Tuning a nanobody against a plasmid stabilization protein

The target is a plasmid stabilization system protein from Lactobacillaceae: MYEIRYSASFQRSLEKIISDWQLKLNLSTETIKRFVSSIYQSMEDLKRYPYLATDVAAIYGFNQPTYRVVIGSSYAFFYRVNEDKNRIEIGSLFNTNQMKVSF

The starting binder is a nanobody: QWQLVESGGGLVQAGGSLRLSCTASGFTEKPFKIGWYRQTAGNEREWVAFIFGGIIEVYADSVEGRFTISRDNAKNTVYLQMNSLKPEDTAVYYCAASVLPSGDDFLTRYWGQGTPVTVSS

Predicted complex (target, then binder):
């Protein structure tokens, strides 16, 4: 099974989204918990099936294979598979309406 | 140095309760994620419960409703209250924290030494 590694961009993007939801949109704690739970459940599923997602590198202008997992209707996170180290590296979490998104 | 110290493990009858504690020290950055994994004989470690940002509690399906994670920021301690324990909860329980060291692109995961929990039928 692959080991999950969180990038700094994942940390920053998740913290920003949660902060905005709590402070600017006043979303409930329960809604936030469900969103976070969905992300981590998807990461557990990736350990079994890391290549089921489509390579989206060309769409986003990345120079190496990069995959995307959609969370709910509006969000996604990137990931890459590091076969040499048996790791899944988690990139940024973003709103799927954005097309200028770095890893 | 970076330390996570667990306590509270032991032997308990099925249906009983235990409270695990994990005290973090030596971290210059606040953990992004802190909580608990467990490992049964012959298996990989599996996550149990975590706190993000001090308030977002996430549970594995197998423990939701029975286990509660909480944090005491003044003591820099995370607790796992385990109720309605079953023999299949028997494992070594590990505290784990994910921290982004200054200047790094990836988080580092730190582990405690583990605290054994045995639930007898």
């Amino acid at each position: 099974m692959y080991e999950i590694r969180y990038s700094a961009s994942f940390q920053r993007s998740l913290e920003k989204i949660i902060s905005d939801w709590q402070l600017k949109l006043n979303l409930s704690t329960e809604t936030i918990k469900r969103f976070v739970s969905s992300i981590y459940q998807s990461m557990e599923d990736l350990k079994r099936y890391p290549y089921l997602a489509t390579d989206v590198a060309a769409i986003y202008g990345f120079n190496q294979p990069t995959y995307r997992v959609v969370i709910g209707s509006s969000y996604a996170f990137f990931y890459r598979v590091n076969e040499d180290k048996n790791r899944i590296e988690i990139g940024s979490l973003f709103n799927t309406n954005q097309m200028k998104v770095s890893f | 140095q970076w330390q996570l110290v667990e306590s509270g493990g032991g032997l308990v009858q099925a249906g009983g309760s235990l409270r695990l504690s994990c005290t973090a020290s030596g971290f210059t950055e606040k953990p992004f994620k802190i909580g608990w994994y467990r490992q049964t004989a012959g298996n990989e470690r599996e996550w149990v419960a975590f706190i993000f940002g001090g308030i977002i509690e996430v549970y594995a399906d197998s423990v939701e409703g029975r286990f509660t994670i909480s944090r005491d920021n003044a003591k820099n301690t995370v607790y796992l209250q385990m109720n309605s324990l079953k023999p299949e909860d028997t494992a070594v329980y590990y505290c784990a924290a994910s921290v982004l060291p200054s200047g790094d692109d990836f988080l580092t995961r730190y582990w405690g030494q583990g605290t054994p929990v045995t639930v007898s039928s």

The site combines a strand, around target R5 and Y6, with a helical surface that includes target L14, E15, V36 and Y40. The nanobody's CDR3 loop runs along the strand, while CDR1 and CDR2 mostly face the helices. All structures and binding effects here are computed, not measured. Every mutation is in the binder, and each design is built on the running best and compared with it.

Q: In CDR3, L107 touches target Y6, and its backbone hydrogen-bonds to target R5 and Y6. Does L107V compromise recognition?

A: Yes, predicted recognition suffers. Valine keeps the Y6 contacts but loses the R5 bond, and binder F32 loses much of its helix packing. The shorter side chain may shift how the nanobody sits.

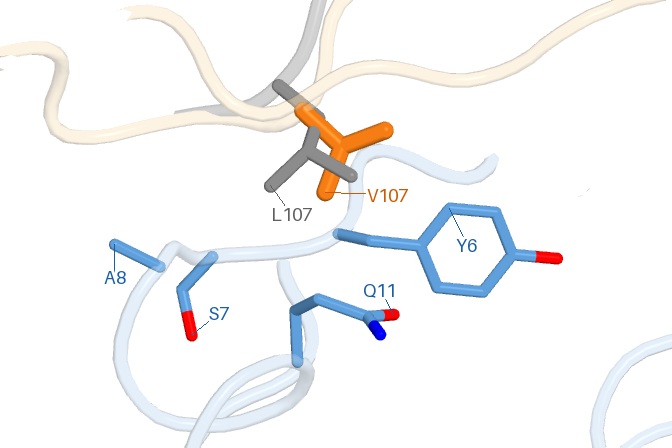
L107V near target Y6 and Q11, with the old side chain gray, the new one orange and target residues blue. Throughout, dashed lines are the polar contacts of just the one model drawn; the text goes by what most predictions agree on, which may be fewer bonds.

Q: F32 in CDR1 rests against target F10, Q11, L14 and E15, while G53 in CDR2 has no stable partner. What would you expect F32W with G53F to do to binding?

A: Probably weaken it greatly. No reliable binding arrangement emerges, so contacts cannot explain the loss.

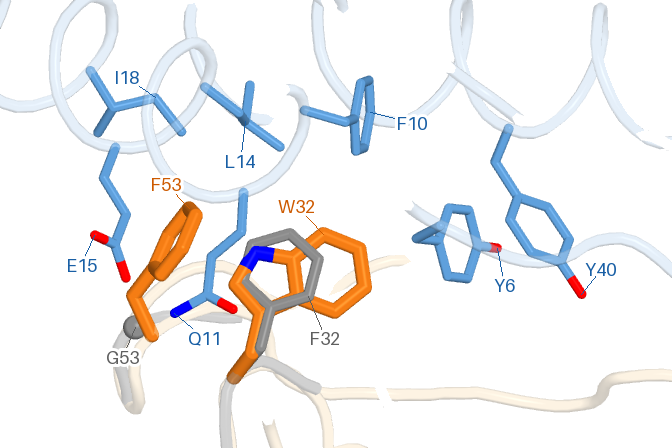
F32W and G53F near target L14, E15 and I18.

Q: F106 in CDR3 covers target R5, Y6, S7 and E89. How does F106L, paired with F32W, alter the interaction?

A: The predicted interaction is sharply diminished. The nanobody's placement is again uncertain, and neither mutation can be blamed alone.

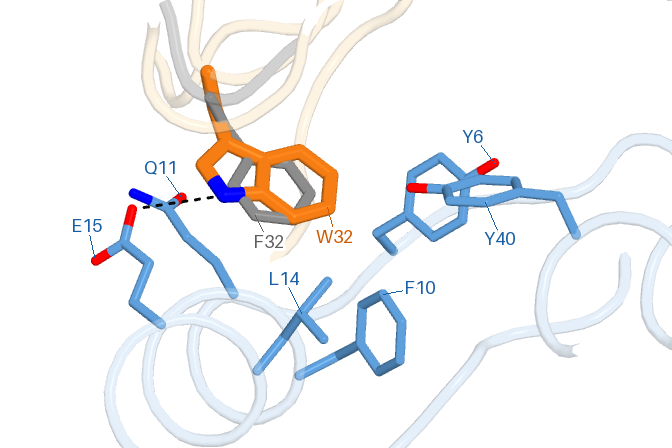
F32W near target F10, Q11, L14 and E15.

Q: I56 in CDR2 nestles against target I32, K33 and V36. What does I56L do to the strength of the complex?

A: It is predicted to weaken it substantially. Leucine keeps target I32 and V36 but loses K33. The two side chains are isomers, so the position of the branch probably matters.

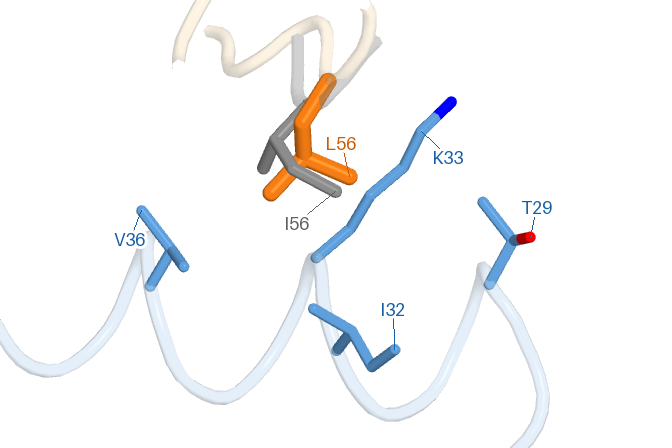
I56L near target I32, K33 and V36.

Q: F52 in CDR2 lies against target V36 and Y40. Quick check on F52I with F32W: gain, loss, or wash?

A: A predicted loss. W32 hydrogen-bonds to target E15, I52 trades target V36 for L14, and binder I56 loses target K33. The new bond may not offset the rearranged packing.

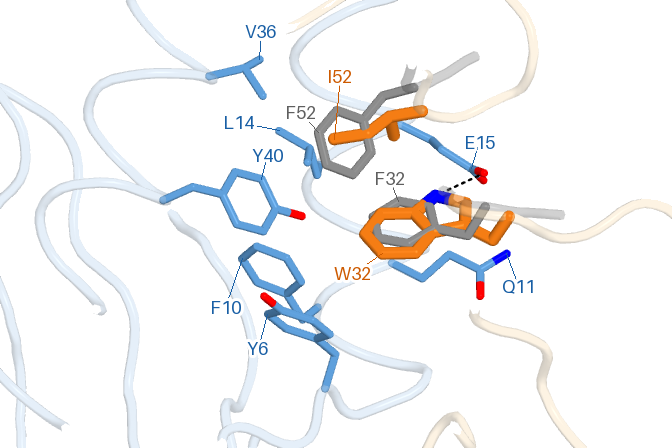
F32W and F52I near target L14, E15, V36 and Y40.

Q: The binder's own K33, in CDR1, touches and hydrogen-bonds to target Y6. Does K33I with F32W compromise recognition?

A: No, predicted recognition improves, and this becomes the running best. I33 meets target Y6 without the hydrogen bond. W32 keeps the old phenylalanine's contacts and adds a bond to target E15. Plausibly, the indole NH suits that carboxylate, while isoleucine spares the cost of burying a charge.

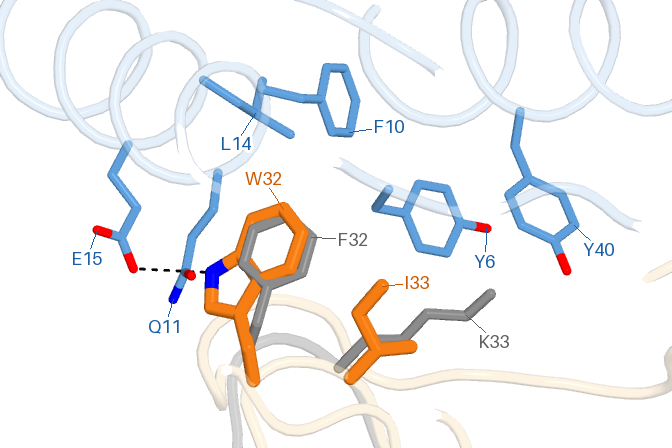
F32W and K33I near target Y6, L14 and E15.

Q: Binder F52 still touches target V36 and Y40. What would you expect F52I to do to binding now?

A: Probably strengthen it, and it is carried forward. I52 touches only target Y40, so added contacts do not explain the gain. This design differs from the earlier F32W and F52I pair only by K33I, which points to a real contribution from I33 in this setting.

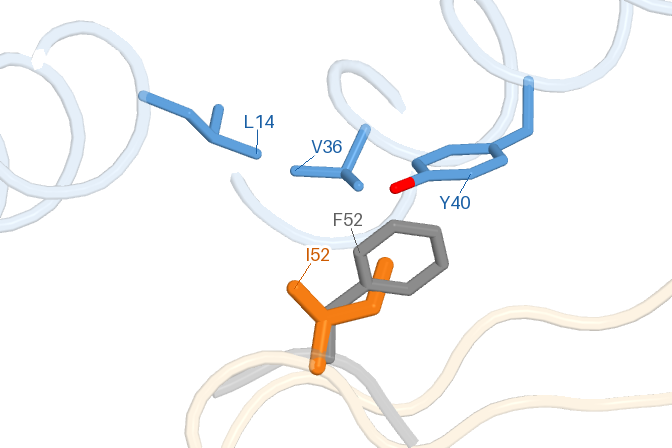
F52I near target L14, V36 and Y40.

Q: In CDR3, S98 now only grazes target Y6, and S102 makes no lasting contact. How do S98E and S102P alter the interaction?

A: The modelled interaction is enhanced, and both join the running best. E98 lies against target Y6, while P102 still has no partner. Glutamate's reach may help, or proline may stiffen the loop; this design cannot separate the two.

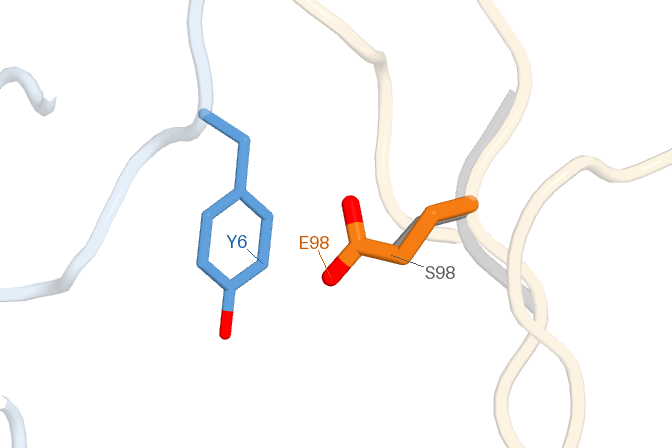
S98E beside target Y6.

Q: Binder I56 meets target I32, K33 and V36, and F106 spans target R5, Y6, S7 and E89. What do I56L and F106L do to the strength of the complex?

A: They are predicted to weaken it. L56 keeps its partners this time, but L106 loses target R5 and Y6. Binder E57, V58 and L107 also shed contacts, though W47 gains target S37. Leucine may be a poor substitute for a flat ring on the strand, but I56L could also be responsible.

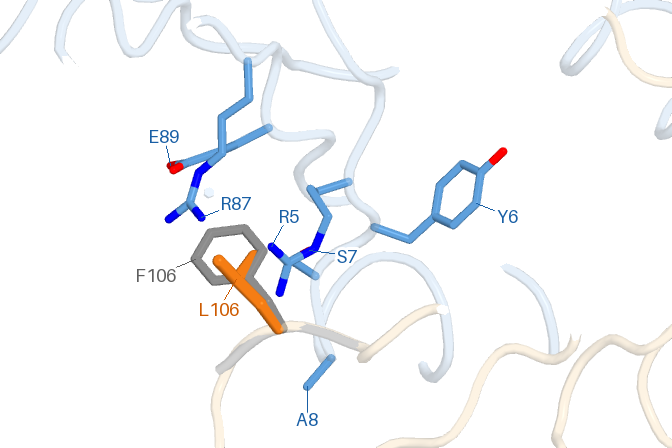
F106L near target R5, Y6, S7 and E89.

Q: Binder G53 has no regular partner, and F106 covers the target strand. G53F with F106L: gain, loss, or wash?

A: A large predicted loss. F53 reaches target E15 and I18, and I33 gains target Y40. However, W32 stops packing against target E15, and L106 again loses target R5 and Y6. The added ring may compete with W32 for space.

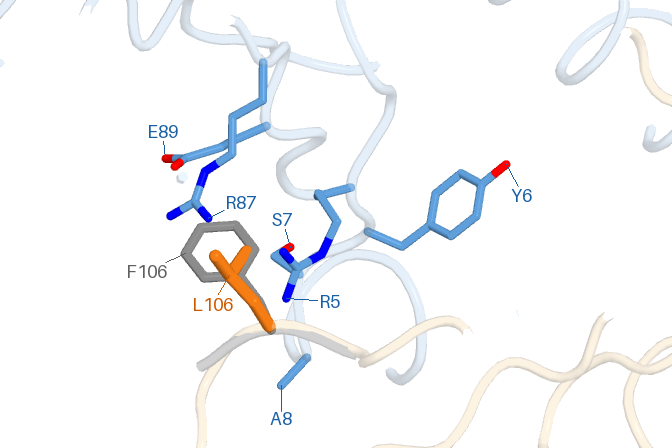
F106L beside target R5, Y6, S7 and E89.

Q: Binder I56 sits on target I32, K33 and V36, while G53 remains free. Does G53F with I56L compromise recognition?

A: Yes, predicted recognition is compromised. F53 meets target L14, E15 and I18, and L56 shifts to target I18 and I32. Binder I33, R45 and W47 gain contacts, but W32 loses its packing with target E15, as does E57 with target K33. The new contacts apparently do not repay those displaced.

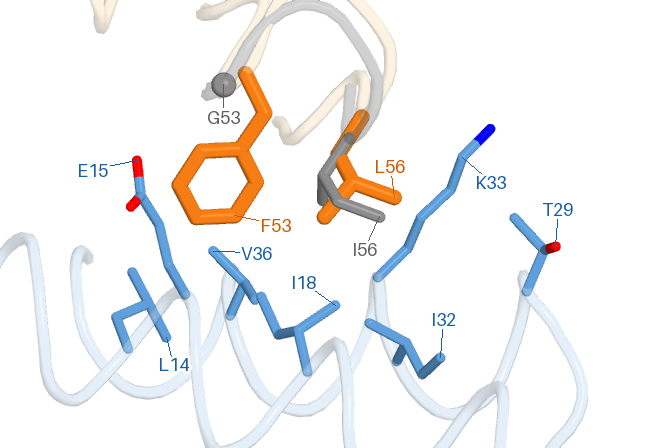
I56L and G53F near target E15, I18, I32 and K33.

Q: Binder E98 leans on target Y6, and T108 in CDR3 has no settled contact. What would you expect E98Q with T108N to do to binding?

A: Probably weaken it. Q98 still touches target Y6, and N108 adds a hydrogen bond to target R5, so the contacts leave this loss unexplained.

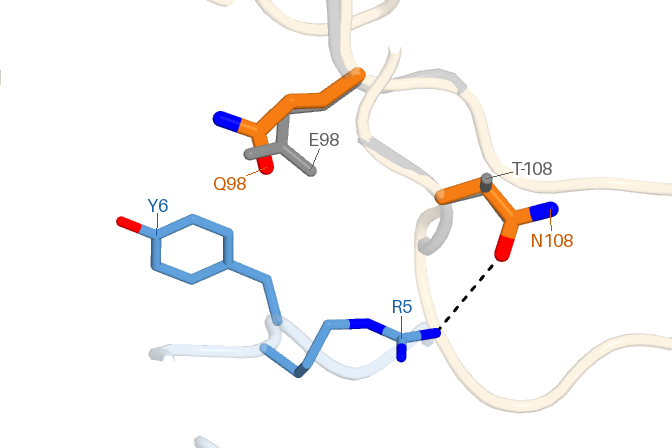
E98Q and T108N near target R5 and Y6.

Q: E57 in CDR2 forms a salt bridge with target K33, while binder T108 remains unengaged. How do E57R and T108W alter the interaction?

A: The computed interaction is diminished. R57 only brushes target K33, W108 hardly reaches target R5, and V58 loses target S37. Replacing an attractive charge pair with like charges is a likely cause, though the tryptophan may contribute.

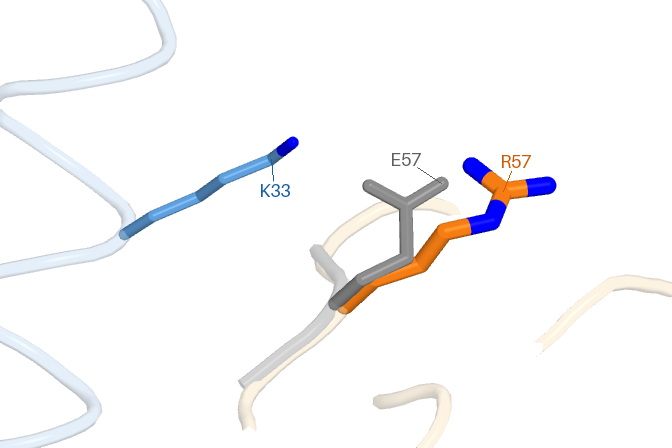
E57R beside target K33.

Q: L100 in CDR3 touches target A8, and F106 lies across target R5, Y6, S7 and E89. What do L100Q and F106Y do to the strength of the complex?

A: They are expected to weaken it. Q100 keeps target A8, while Y106 hydrogen-bonds to target E89 but loses Y6. Both mutations add polar groups, whose removal from water may cost more than the bond returns.

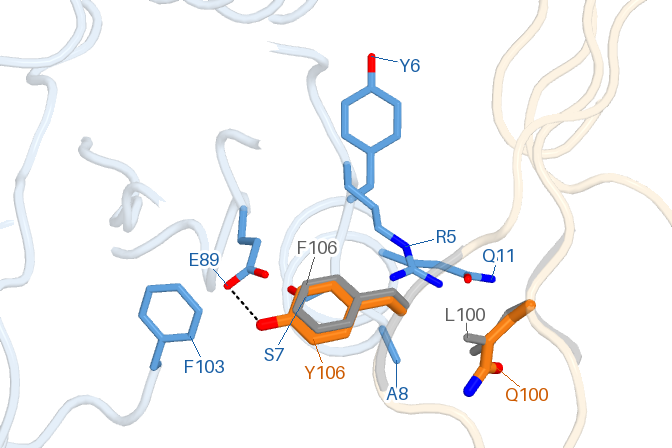
F106Y and L100Q near target Y6, A8 and E89.

Q: I55 in CDR2 skims target Q22, and P101 in CDR3 has no consistent partner. I55T with P101L: gain, loss, or wash?

A: A predicted wash, so the running best stays. Neither new residue holds a contact, suggesting that these positions are peripheral.

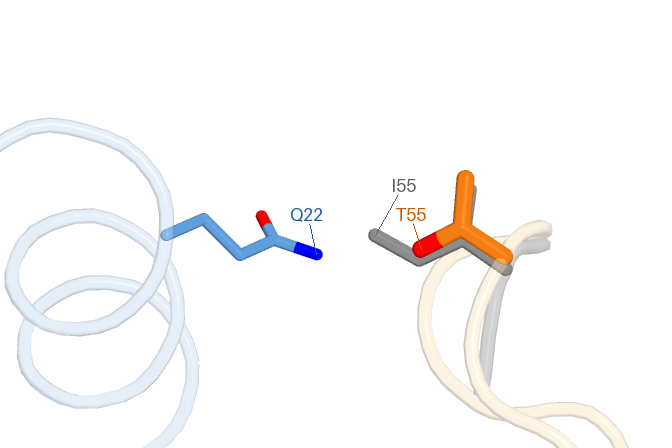
I55T beside target Q22.

Q: Binder E98 rests against target Y6. Does E98V compromise recognition?

A: Yes, predicted recognition drops steeply. V98 still touches target Y6 and L107 gains target Q11, but E57 loses its packing with target K33. Position 98 evidently matters, although the contacts hardly explain how much. A preference for both length and negative charge would fit the serine, glutamine and valine designs.

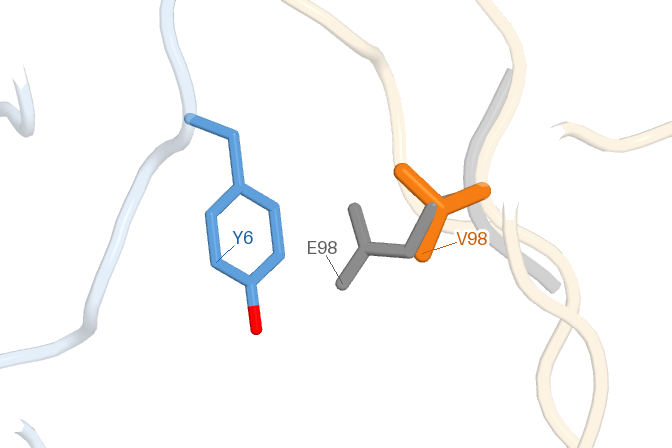
E98V beside target Y6.

Q: Binder I52 touches target Y40, and L100 touches target A8. What would you expect I52M with L100A to do to binding?

A: Probably weaken it greatly. M52 leaves target Y40 for L14 and V36, and A100 loses target A8, merely grazing Q11. Packing also disappears between I33 and target Y6, and between E57 and target K33. Flexible methionine and small alanine may together unseat the loops.

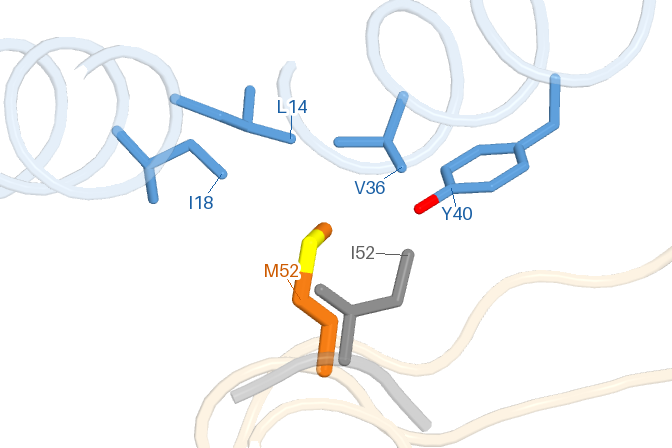
I52M near target L14, V36 and Y40.

The best design overall carries F32W, K33I, F52I, S98E and S102P. Its interface is confidently modelled, and it is predicted to bind far better than the start.

Its sequence is: QWQLVESGGGLVQAGGSLRLSCTASGFTEKPWIIGWYRQTAGNEREWVAFIIGGIIEVYADSVEGRFTISRDNAKNTVYLQMNSLKPEDTAVYYCAAEVLPPGDDFLTRYWGQGTPVTVSS

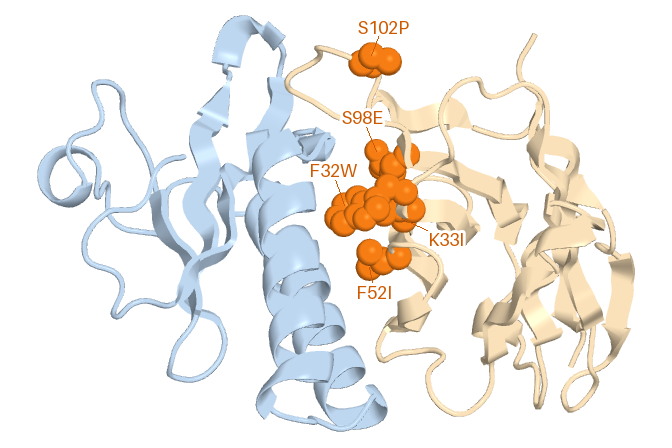
The final complex, with the target pale blue, the binder pale orange and the mutated side chains as orange spheres.

Along the strand, the predictions favor surrounding target Y6 with nonpolar I33, glutamate at 98, phenylalanine at 106 and leucine at 107. Binder D105 and L107 hold this stretch through backbone hydrogen bonds, L100 covers target A8, and R109 forms a salt bridge with target E3.

On the helices, they favor tryptophan at 32 bonding to target E15, isoleucine at 52 against target Y40 (both alongside I33), isoleucine at 56, and an acidic residue at 57 facing target K33. They argue against leucine at 56 and valine at 98 or 107. On evidence from paired mutations only, they also discourage a bulky ring at 53, a positive charge at 57, methionine at 52, and smaller or more polar residues at 100 and 106.